This site on the HTH cro/C1-type domain-containing protein from Oscillospiraceae poses a problem of mixed chemistry. Its helices and adjoining loops present lysines and arginines, charged at the tip but nonpolar along the stem, among glutamines, aspartates and hydrophobic groups. An antibody Fv must pack against this surface while accommodating its charges and hydrogen bonds. All structures and binding outcomes here come from computational prediction, not measurement.

Target sequence: MKKEIRIPAYKRIWCKIRYYQQLNDITNETLAKYLNISVRTLSTYDKDAKNLTLGSIDGFLYNTGLSLEQLNTL

Starting Fv: VH: QVQLQQSGAELMKPGASVKISCKATGYKIAYGGMAWVKQRPGHGLEWIGEIYPVYGTTNYNEKFKGKATFTADTSSNTAYMQLSSLTSEDSAVYYCARILTVTRGFLYWGQGTTLTVSS VL: DIQMTQTTSSLSASLGDRVTISCRASQDIGNYLNWYQQKPDGTVKLLIYYTNLLHSGVPSRFSGSGSGTDYSLTISNLEQEDIATYFCQQGLVYPLTFGGGTKLEIK

Folding the sequences together gives this model.
């Protein structure tokens, strides 16, 4: 019997952040700055975003002007 | 408003080569990857491969290595696919599409370019 | 290579119906599943990315679900404009691969 796999919240949020980036033509350098991480860390999170912090998410929301609710509805 | 505008339909003879263009407006192709997709009636959709213009890197489906060659001109915001040594099996509609990071979905699609290869 | 299978190649339904289109992967694709609509004129649009995330501007009557190898697209309250062919596509491993498509017609 196959176990149902729940999508982790940090994976969904990371997919939405990358989607927002591409929808708004934001460079990797600018996105990394918003998140207060290195550009290399973006690639790490593309594979596994487990270490994405609420602090980085807050920096993203601050710099983009999105509310948490708006991010969640992306 | 984003648009991917492809070059017009082509009628070609076997053995020739053709170059299909895909011009983007509303975003810069330098900021991400562009995929190419083939559609034949009865054969569904096939991913040909992709190009990331900033790095000049390409990734081809093994089926299309030697057949398709991708280039891009960031100054004109245009991606290109060349198909060589055409056969009737190359008759299809070809699409360009912008690739989503992580999920590798195709965010925006060109209108398609019909290629007919006949003797 | 990961094979994507849409066993229903065509489907007829009435306006207002709820339809479900299935897509099955030959191995676990970790929710890297995207859905597209191709209109009869050949126009292709993204509907859903990453299993159930709705692309901007897509009506909320479209929804996606699934996990592992089994995925589905649901269209509620079917409208005339939904006449199209629907494709699933996996984004986990190269080569990226598509399902064979499900053509939806309104009877």
């Amino acid at each position: 019997m196959k176990k149902e796999i729940r999508i982790p919240a940090y994976k969904r949020i990371w997919c939405k952040i990358r989607y927002y980036q591409q929808l708004n033509d934001i460079t990797n350098e600018t996105l990394a700055k918003y998140l207060n991480i290195s550009v290399r860390t973006l690639s790490t999170y593309d594979k596994d975003a487990k270490n994405l912090t609420l602090g980085s998410i807050d920096g993203f929301l601050y710099n983009t002007g999105l509310s948490l609710e708006q991010l969640n509805t992306l | 408003q984003v648009q991917l505008q492809q070059s017009g339909a082509e009628l070609m003879k076997p053995g020739a080569s053709v170059k299909i263009s895909c011009k983007a407006t509303g975003y810069k192709i330098a900021y991400g990857g562009m995929a190419w997709v083939k559609q034949r009636p009865g054969h569904g959709l096939e991913w040909i491969g992709e190009i990331y213009p900033v790095y000049g890197t390409t990734n081809y489906n093994e089926k299309f290595k030697g057949k398709a060659t991708f280039t891009a001109d960031t100054s004109s915001n245009t991606a290109y696919m060349q198909l060589s040594s055409l056969t009737s099996e190359d008759s299809a509609v070809y699409y360009c599409a912008r690739i989503l990071t992580v999920t590798r979905g195709f965010l925006y699609w060109g209108q398609g370019t019909t290629l007919t290869v006949s003797s | 290579d990961i094979q994507m299978t849409q066993t229903t190649s065509s489907l007829s339904a009435s306006l207002g119906d709820r339809v479900t289109i299935s897509c099955r992967a030959s191995q676990d694709i970790g929710n890297y599943l995207n859905w597209y609509q191709q209109k009869p004129d050949g126009t292709v649009k993204l509907l859903i990315y990453y299993t159930n995330l709705l692309h901007s501007g897509v009506p909320s009557r479209f929804s996606g679900s699934g996990s592992g190898t089994d995925y589905s697209l649901t269209i509620s309250n079917l409208e005339q404009e939904d006449i199209a062919t629907y494709f699933c596509q996996q984004g986990l491993v190269y080569p990226l691969t598509f399902g064979g498509g499900t053509k939806l017609e309104i009877k």

Numbering is sequential along each chain, not by an antibody scheme. Antibody residues are marked heavy or light, and unmarked residues belong to the target. Each candidate makes one replacement in the template, the best design up to that point.

## Candidate 1

The replacement is heavy leucine 107 to phenylalanine, in CDR-H3, where the leucine grazes Tyr19, Gln22 and Leu23. The expectation is that it weakens binding greatly. No reliable complex is obtained, so the cause is uncertain, though a rigid ring may be too large here. The leucine stays.

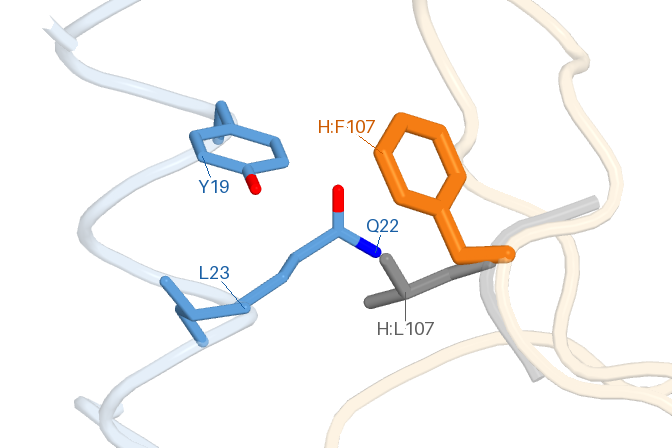
Heavy leucine 107 (gray) to phenylalanine (orange), overlaid on the template's pose, with target Tyr19, Gln22 and Leu23 in blue. Each close-up shows one of several predicted models, with close polar atoms joined by dashes; only those that persist from model to model count as bonds in the text.

## Candidate 2

Light His55, in CDR-L2, lies against Tyr19 and hydrogen-bonds to it. For light histidine 55 to phenylalanine, predicted binding is much lower. The Fv cannot be placed with confidence. Phenylalanine retains a flat ring but has no nitrogens, which suggests that the hydrogen bond matters. The template is unchanged.

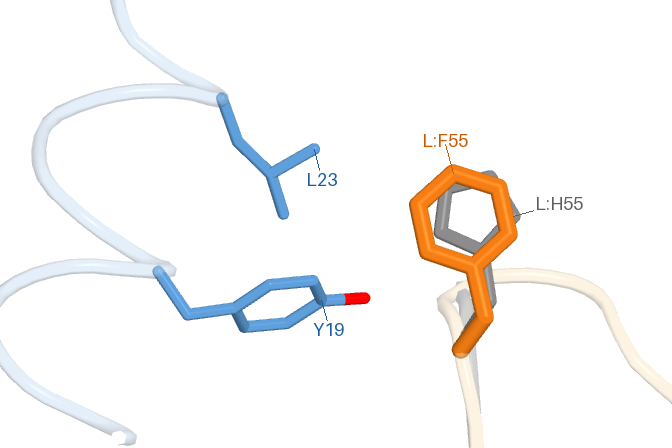
Light histidine 55 to phenylalanine, with target Tyr19 and Leu23.

## Candidate 3

Heavy Thr101, in CDR-H3, rests on Arg18 and bonds to Gln22 through its backbone. Heavy threonine 101 to isoleucine is annotated as affinity-enhancing in the prediction. Isoleucine preserves these interactions and adds packing against Gln22. It is branched like threonine but larger and wholly nonpolar, so it probably covers the stems of the target side chains better. This candidate becomes the template.

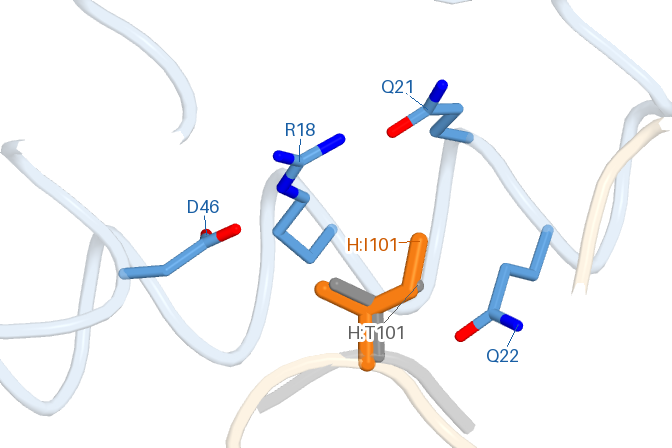
Heavy threonine 101 to isoleucine, with target Arg18, Gln21, Gln22 and Asp46.

## Candidate 4

Heavy Val102, also in CDR-H3, sits against Asp46. Applied to the template, heavy valine 102 to arginine is predicted to disfavor binding strongly. No dependable pose emerges. Arginine could in principle pair with the aspartate, but its length and the nearby positive charges of Lys11 and Arg18 may outweigh that. Valine is retained.

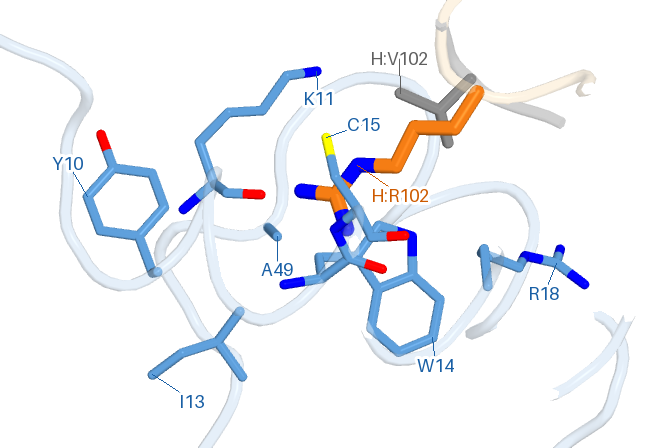
Heavy valine 102 to arginine, overlaid on the template's pose, with target residues including Lys11, Trp14, Cys15 and Arg18.

## Candidate 5

The replacement is light histidine 55 to leucine, at the ring that packs and hydrogen-bonds with Tyr19. The result is far poorer predicted binding, again without a trustworthy pose. With both aromatic and aliphatic substitutes faring badly, hydrophobic contact alone seems insufficient, and the polar ring of histidine is kept.

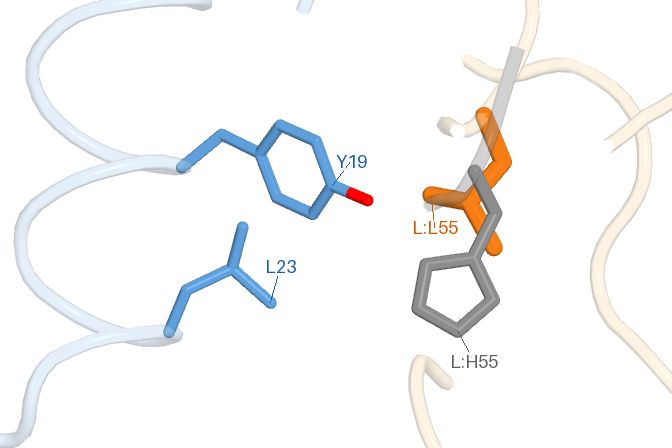
Light histidine 55 to leucine, with target Tyr19 and Leu23.

## Candidate 6

Heavy Tyr27, in CDR-H1, makes only marginal contact with Asp25 in the template. The expectation is that heavy tyrosine 27 to serine leaves binding about the same. The serine and the backbone of heavy Lys28 gain hydrogen bonds to Asp25, while heavy Arg98 loses its packing and hydrogen bond with Gln22. Gains and losses plausibly cancel, and the serine is not adopted.

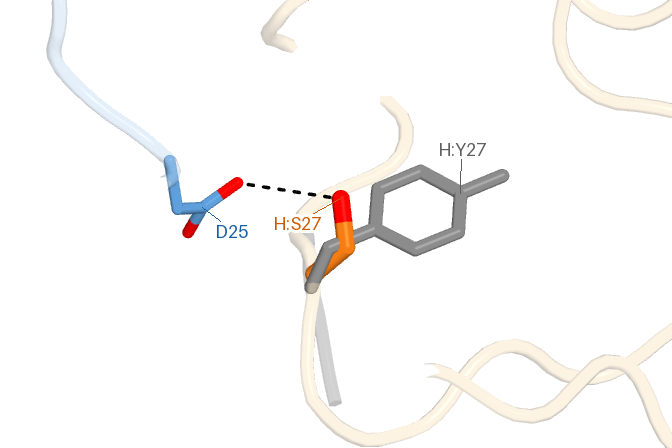
Heavy tyrosine 27 to serine, with target Asp25.

## Candidate 7

Heavy Leu100, in CDR-H3, brushes Tyr19 and Gln22. For heavy leucine 100 to phenylalanine, modelled binding is much lower. The ring packs against Arg18, Tyr19 and Gln22, while heavy Val102 gains Arg18 and heavy Leu107 settles on Tyr19 and Gln22. However, heavy Ile101 loses its packing on Gln22, heavy Val102 leaves Asp46, and heavy Thr103 leaves Cys15. The added bulk appears to shift the loop into a poorer fit, so leucine remains.

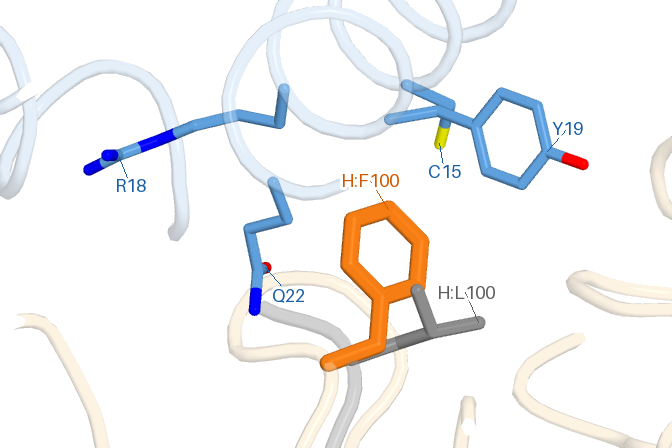
Heavy leucine 100 to phenylalanine, with target Cys15, Arg18, Tyr19 and Gln22.

## Candidate 8

Light Asn52, in CDR-L2, only just reaches Arg12. Light asparagine 52 to isoleucine is classed as affinity-enhancing by prediction. The new side chain packs against Ile7 and Arg12. A compact hydrocarbon probably suits Ile7 and the arginine stem better than a polar amide does. The replacement joins heavy Ile101 in the template.

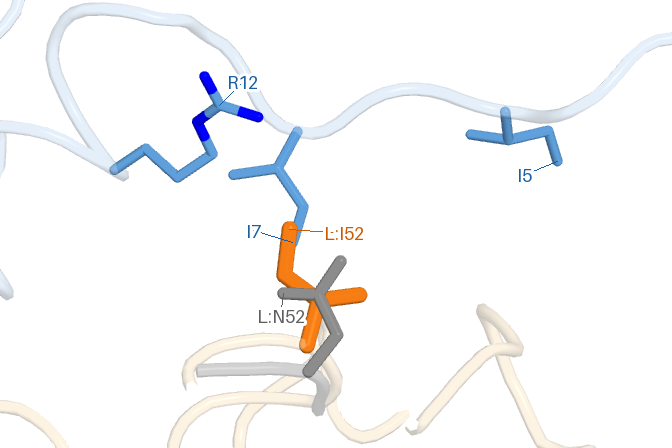
Light asparagine 52 to isoleucine, with target Ile5, Ile7 and Arg12.

## Candidate 9

Light Leu53, in CDR-L2, lies against Arg12 and Lys16. In this template, light leucine 53 to lysine strongly disfavors predicted binding. The complex has no well-defined arrangement. Exchanging a snug nonpolar group for a positive charge beside two basic residues is a likely cause. The lysine is discarded.

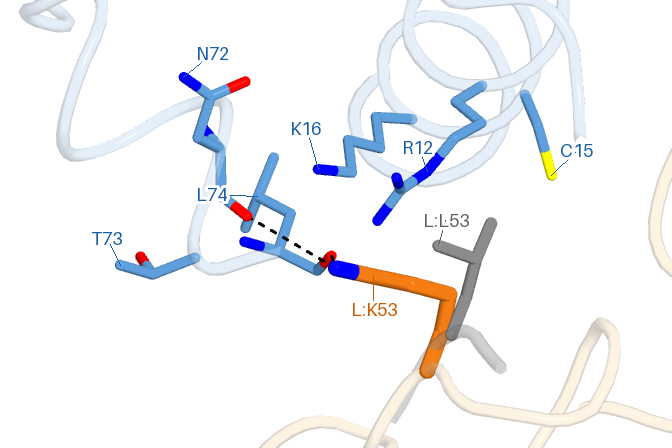
Light leucine 53 to lysine, with target Arg12, Cys15, Lys16, Asn72, Thr73 and Leu74.

## Candidate 10

The replacement is light isoleucine 52 to tyrosine, at the side chain now covering Ile7 and Arg12. The net result is poorer predicted binding. Tyrosine reaches the same residues, but heavy Thr103 loses contact with Cys15. The larger ring may alter how the Fv sits without engaging anything new. Isoleucine is retained.

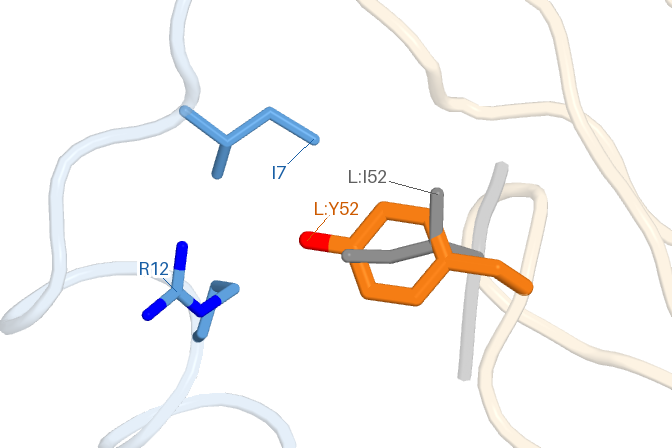
Light isoleucine 52 to tyrosine, with target Ile7 and Arg12.

## Candidate 11

Heavy leucine 100 to phenylalanine is now made in the template carrying light Ile52, where the leucine still skims Tyr19 and Gln22. It is expected to weaken binding greatly. The ring again packs on Arg18, Tyr19 and Gln22, with the same gains and losses along CDR-H3 as in candidate 7. The light-chain improvement evidently does not relieve the apparent crowding, and the template stands.

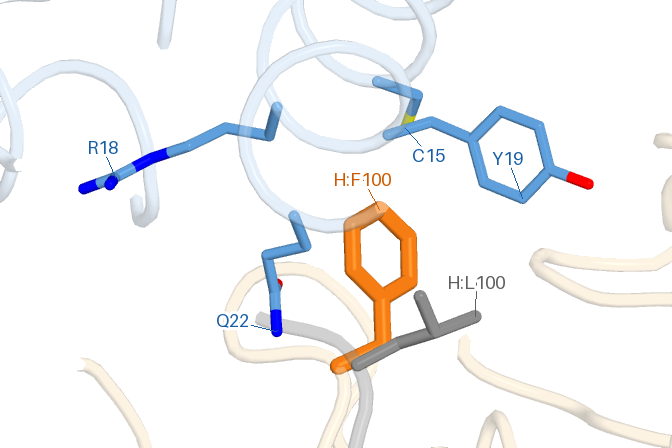
Heavy leucine 100 to phenylalanine, with target Cys15, Arg18, Tyr19 and Gln22.

## Candidate 12

Light leucine 53 to alanine shortens the side chain that rests on Arg12 and Lys16. Computed binding to the target is lower. Alanine makes no persistent contact, presumably because a methyl group cannot reach the stems of these residues. Leucine thus seems to supply useful packing, beyond simply being uncharged, and it stays.

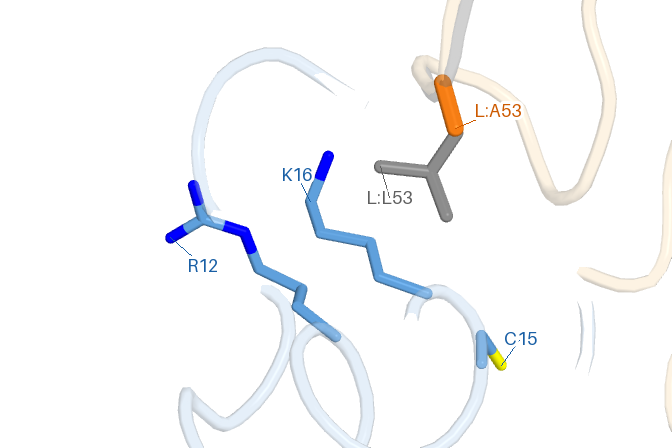
Light leucine 53 to alanine, with target Arg12, Cys15 and Lys16.

## Candidate 13

Heavy Ile99, in CDR-H3, engages the target through a backbone hydrogen bond to Gln22. Heavy isoleucine 99 to arginine is annotated as affinity-reducing in the model. That bond survives and heavy Val102 gains Arg18, but heavy Thr103 parts from Cys15. The contacts offer no direct explanation, although the isoleucine may help shape the loop. The template is unchanged.

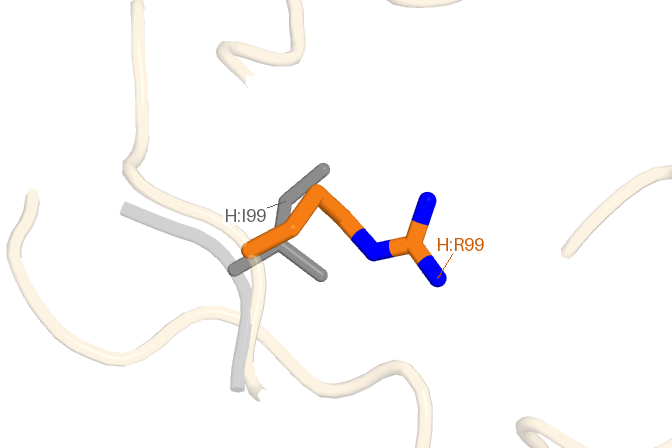
Heavy isoleucine 99 to arginine, with no target residue near enough to be drawn.

## Candidate 14

Light Asn31, in CDR-L1, packs against Ile7. Applied to the template, light asparagine 31 to tyrosine is predicted to favor binding. Tyrosine keeps Ile7, extends its packing to Arg6 and hydrogen-bonds to the Arg6 backbone. A broad ring tipped with a hydroxyl seems well matched to a loop offering both nonpolar surface and exposed backbone. This replacement is carried forward.

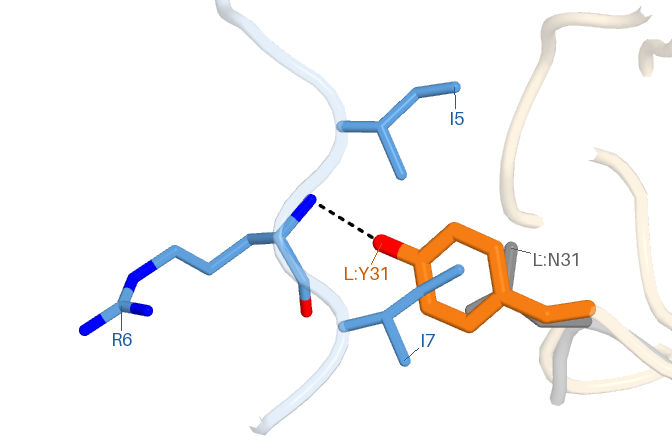
Light asparagine 31 to tyrosine, with target Ile5, Arg6 and Ile7.

## Candidate 15

Heavy Arg98, at the base of CDR-H3, lies against Gln22 and hydrogen-bonds to its backbone. The verdict on heavy arginine 98 to threonine is poorer predicted binding. Threonine has no lasting contact with the target and is probably too short to reach the backbone carbonyl. Arginine remains.

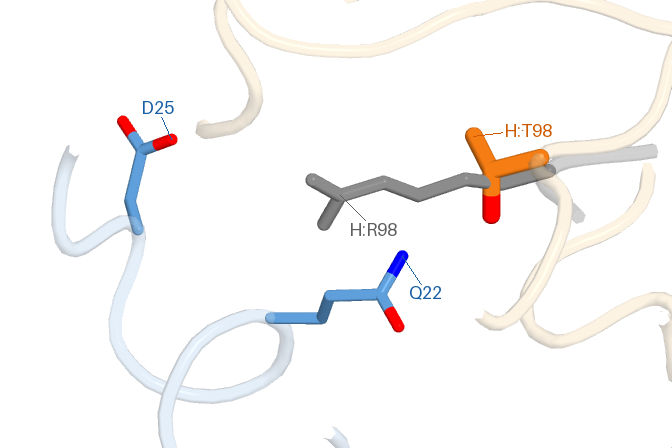
Heavy arginine 98 to threonine, with target Gln22 and Asp25.

## Candidate 16

Light Leu53 packs against Lys16 in the current template. The expectation is that light leucine 53 to tyrosine weakens binding greatly. The ring contacts both Arg12 and Lys16, and heavy Tyr27 gains packing on Asp25, but heavy Thr103 loses Cys15. Tyrosine may be bulky enough to tilt the Fv. Together with lysine and alanine, it points to a preference for a medium-sized aliphatic group, and leucine is kept.

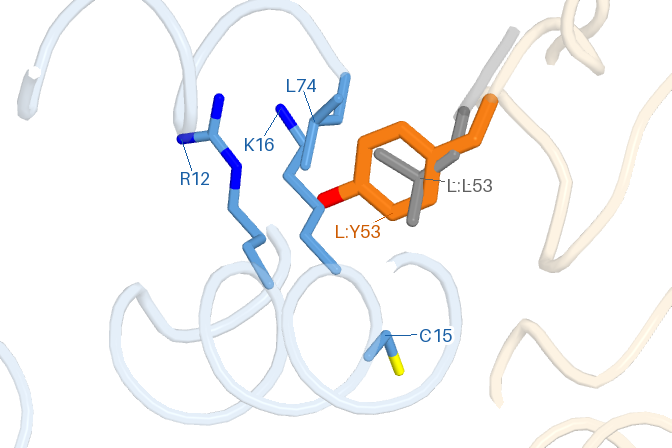
Light leucine 53 to tyrosine, with target Arg12, Cys15, Lys16 and Leu74.

## Final design and site preferences

The best design is candidate 14, which combines heavy threonine 101 to isoleucine, light asparagine 52 to isoleucine and light asparagine 31 to tyrosine. Its interface is modelled with confidence, and its predicted binding is far better than that of the starting Fv.

Final Fv: VH: QVQLQQSGAELMKPGASVKISCKATGYKIAYGGMAWVKQRPGHGLEWIGEIYPVYGTTNYNEKFKGKATFTADTSSNTAYMQLSSLTSEDSAVYYCARILIVTRGFLYWGQGTTLTVSS VL: DIQMTQTTSSLSASLGDRVTISCRASQDIGYYLNWYQQKPDGTVKLLIYYTILLHSGVPSRFSGSGSGTDYSLTISNLEQEDIATYFCQQGLVYPLTFGGGTKLEIK

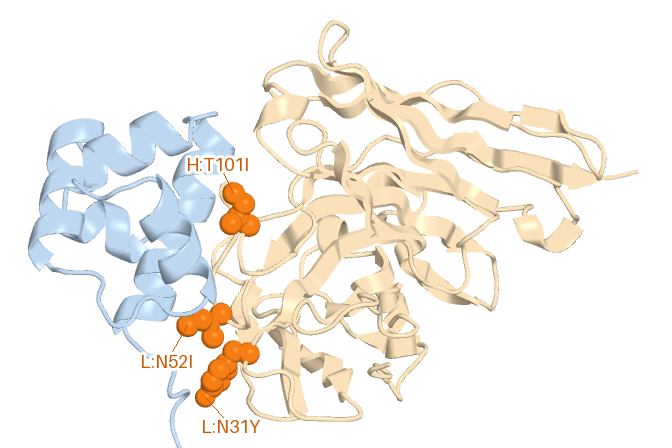
The final complex, with the target in pale blue, the Fv in pale orange and the replaced side chains as orange spheres.

The predictions favor preserving the polar contacts around Tyr19 and Gln22. Tyr19 prefers the hydrogen-bonding ring of light His55, with light Tyr49 and the light Ser56 backbone alongside. Gln22 is held by the long side chain of heavy Arg98 and the backbones of heavy Ile99 and Ile101. Contacts from light Tyr32 to Lys11, light Tyr50 to Ile7, Lys11 and Cys15, and heavy Tyr31 to Asp25 and Thr27 also line the interface, but remain untested.

Beside the basic residues, the predictions favor moderate aliphatic side chains: isoleucine at heavy 101 on Arg18, isoleucine at light 52 near Ile7 and Arg12, and leucine at light 53 on Lys16. A larger ring is rewarded at light 31, where tyrosine both packs against the target's N-terminal loop and bonds to it.

They disfavor added positive charge at heavy 99, heavy 102 and light 53, trimming heavy 98 or light 53, and aromatic bulk at heavy 100, heavy 107, light 52 and light 53. Several weaker candidates gain contacts yet lose the one between heavy Thr103 and Cys15, which may signal a disturbed fit. New packing appears most useful when it leaves the existing seat of CDR-H3 intact.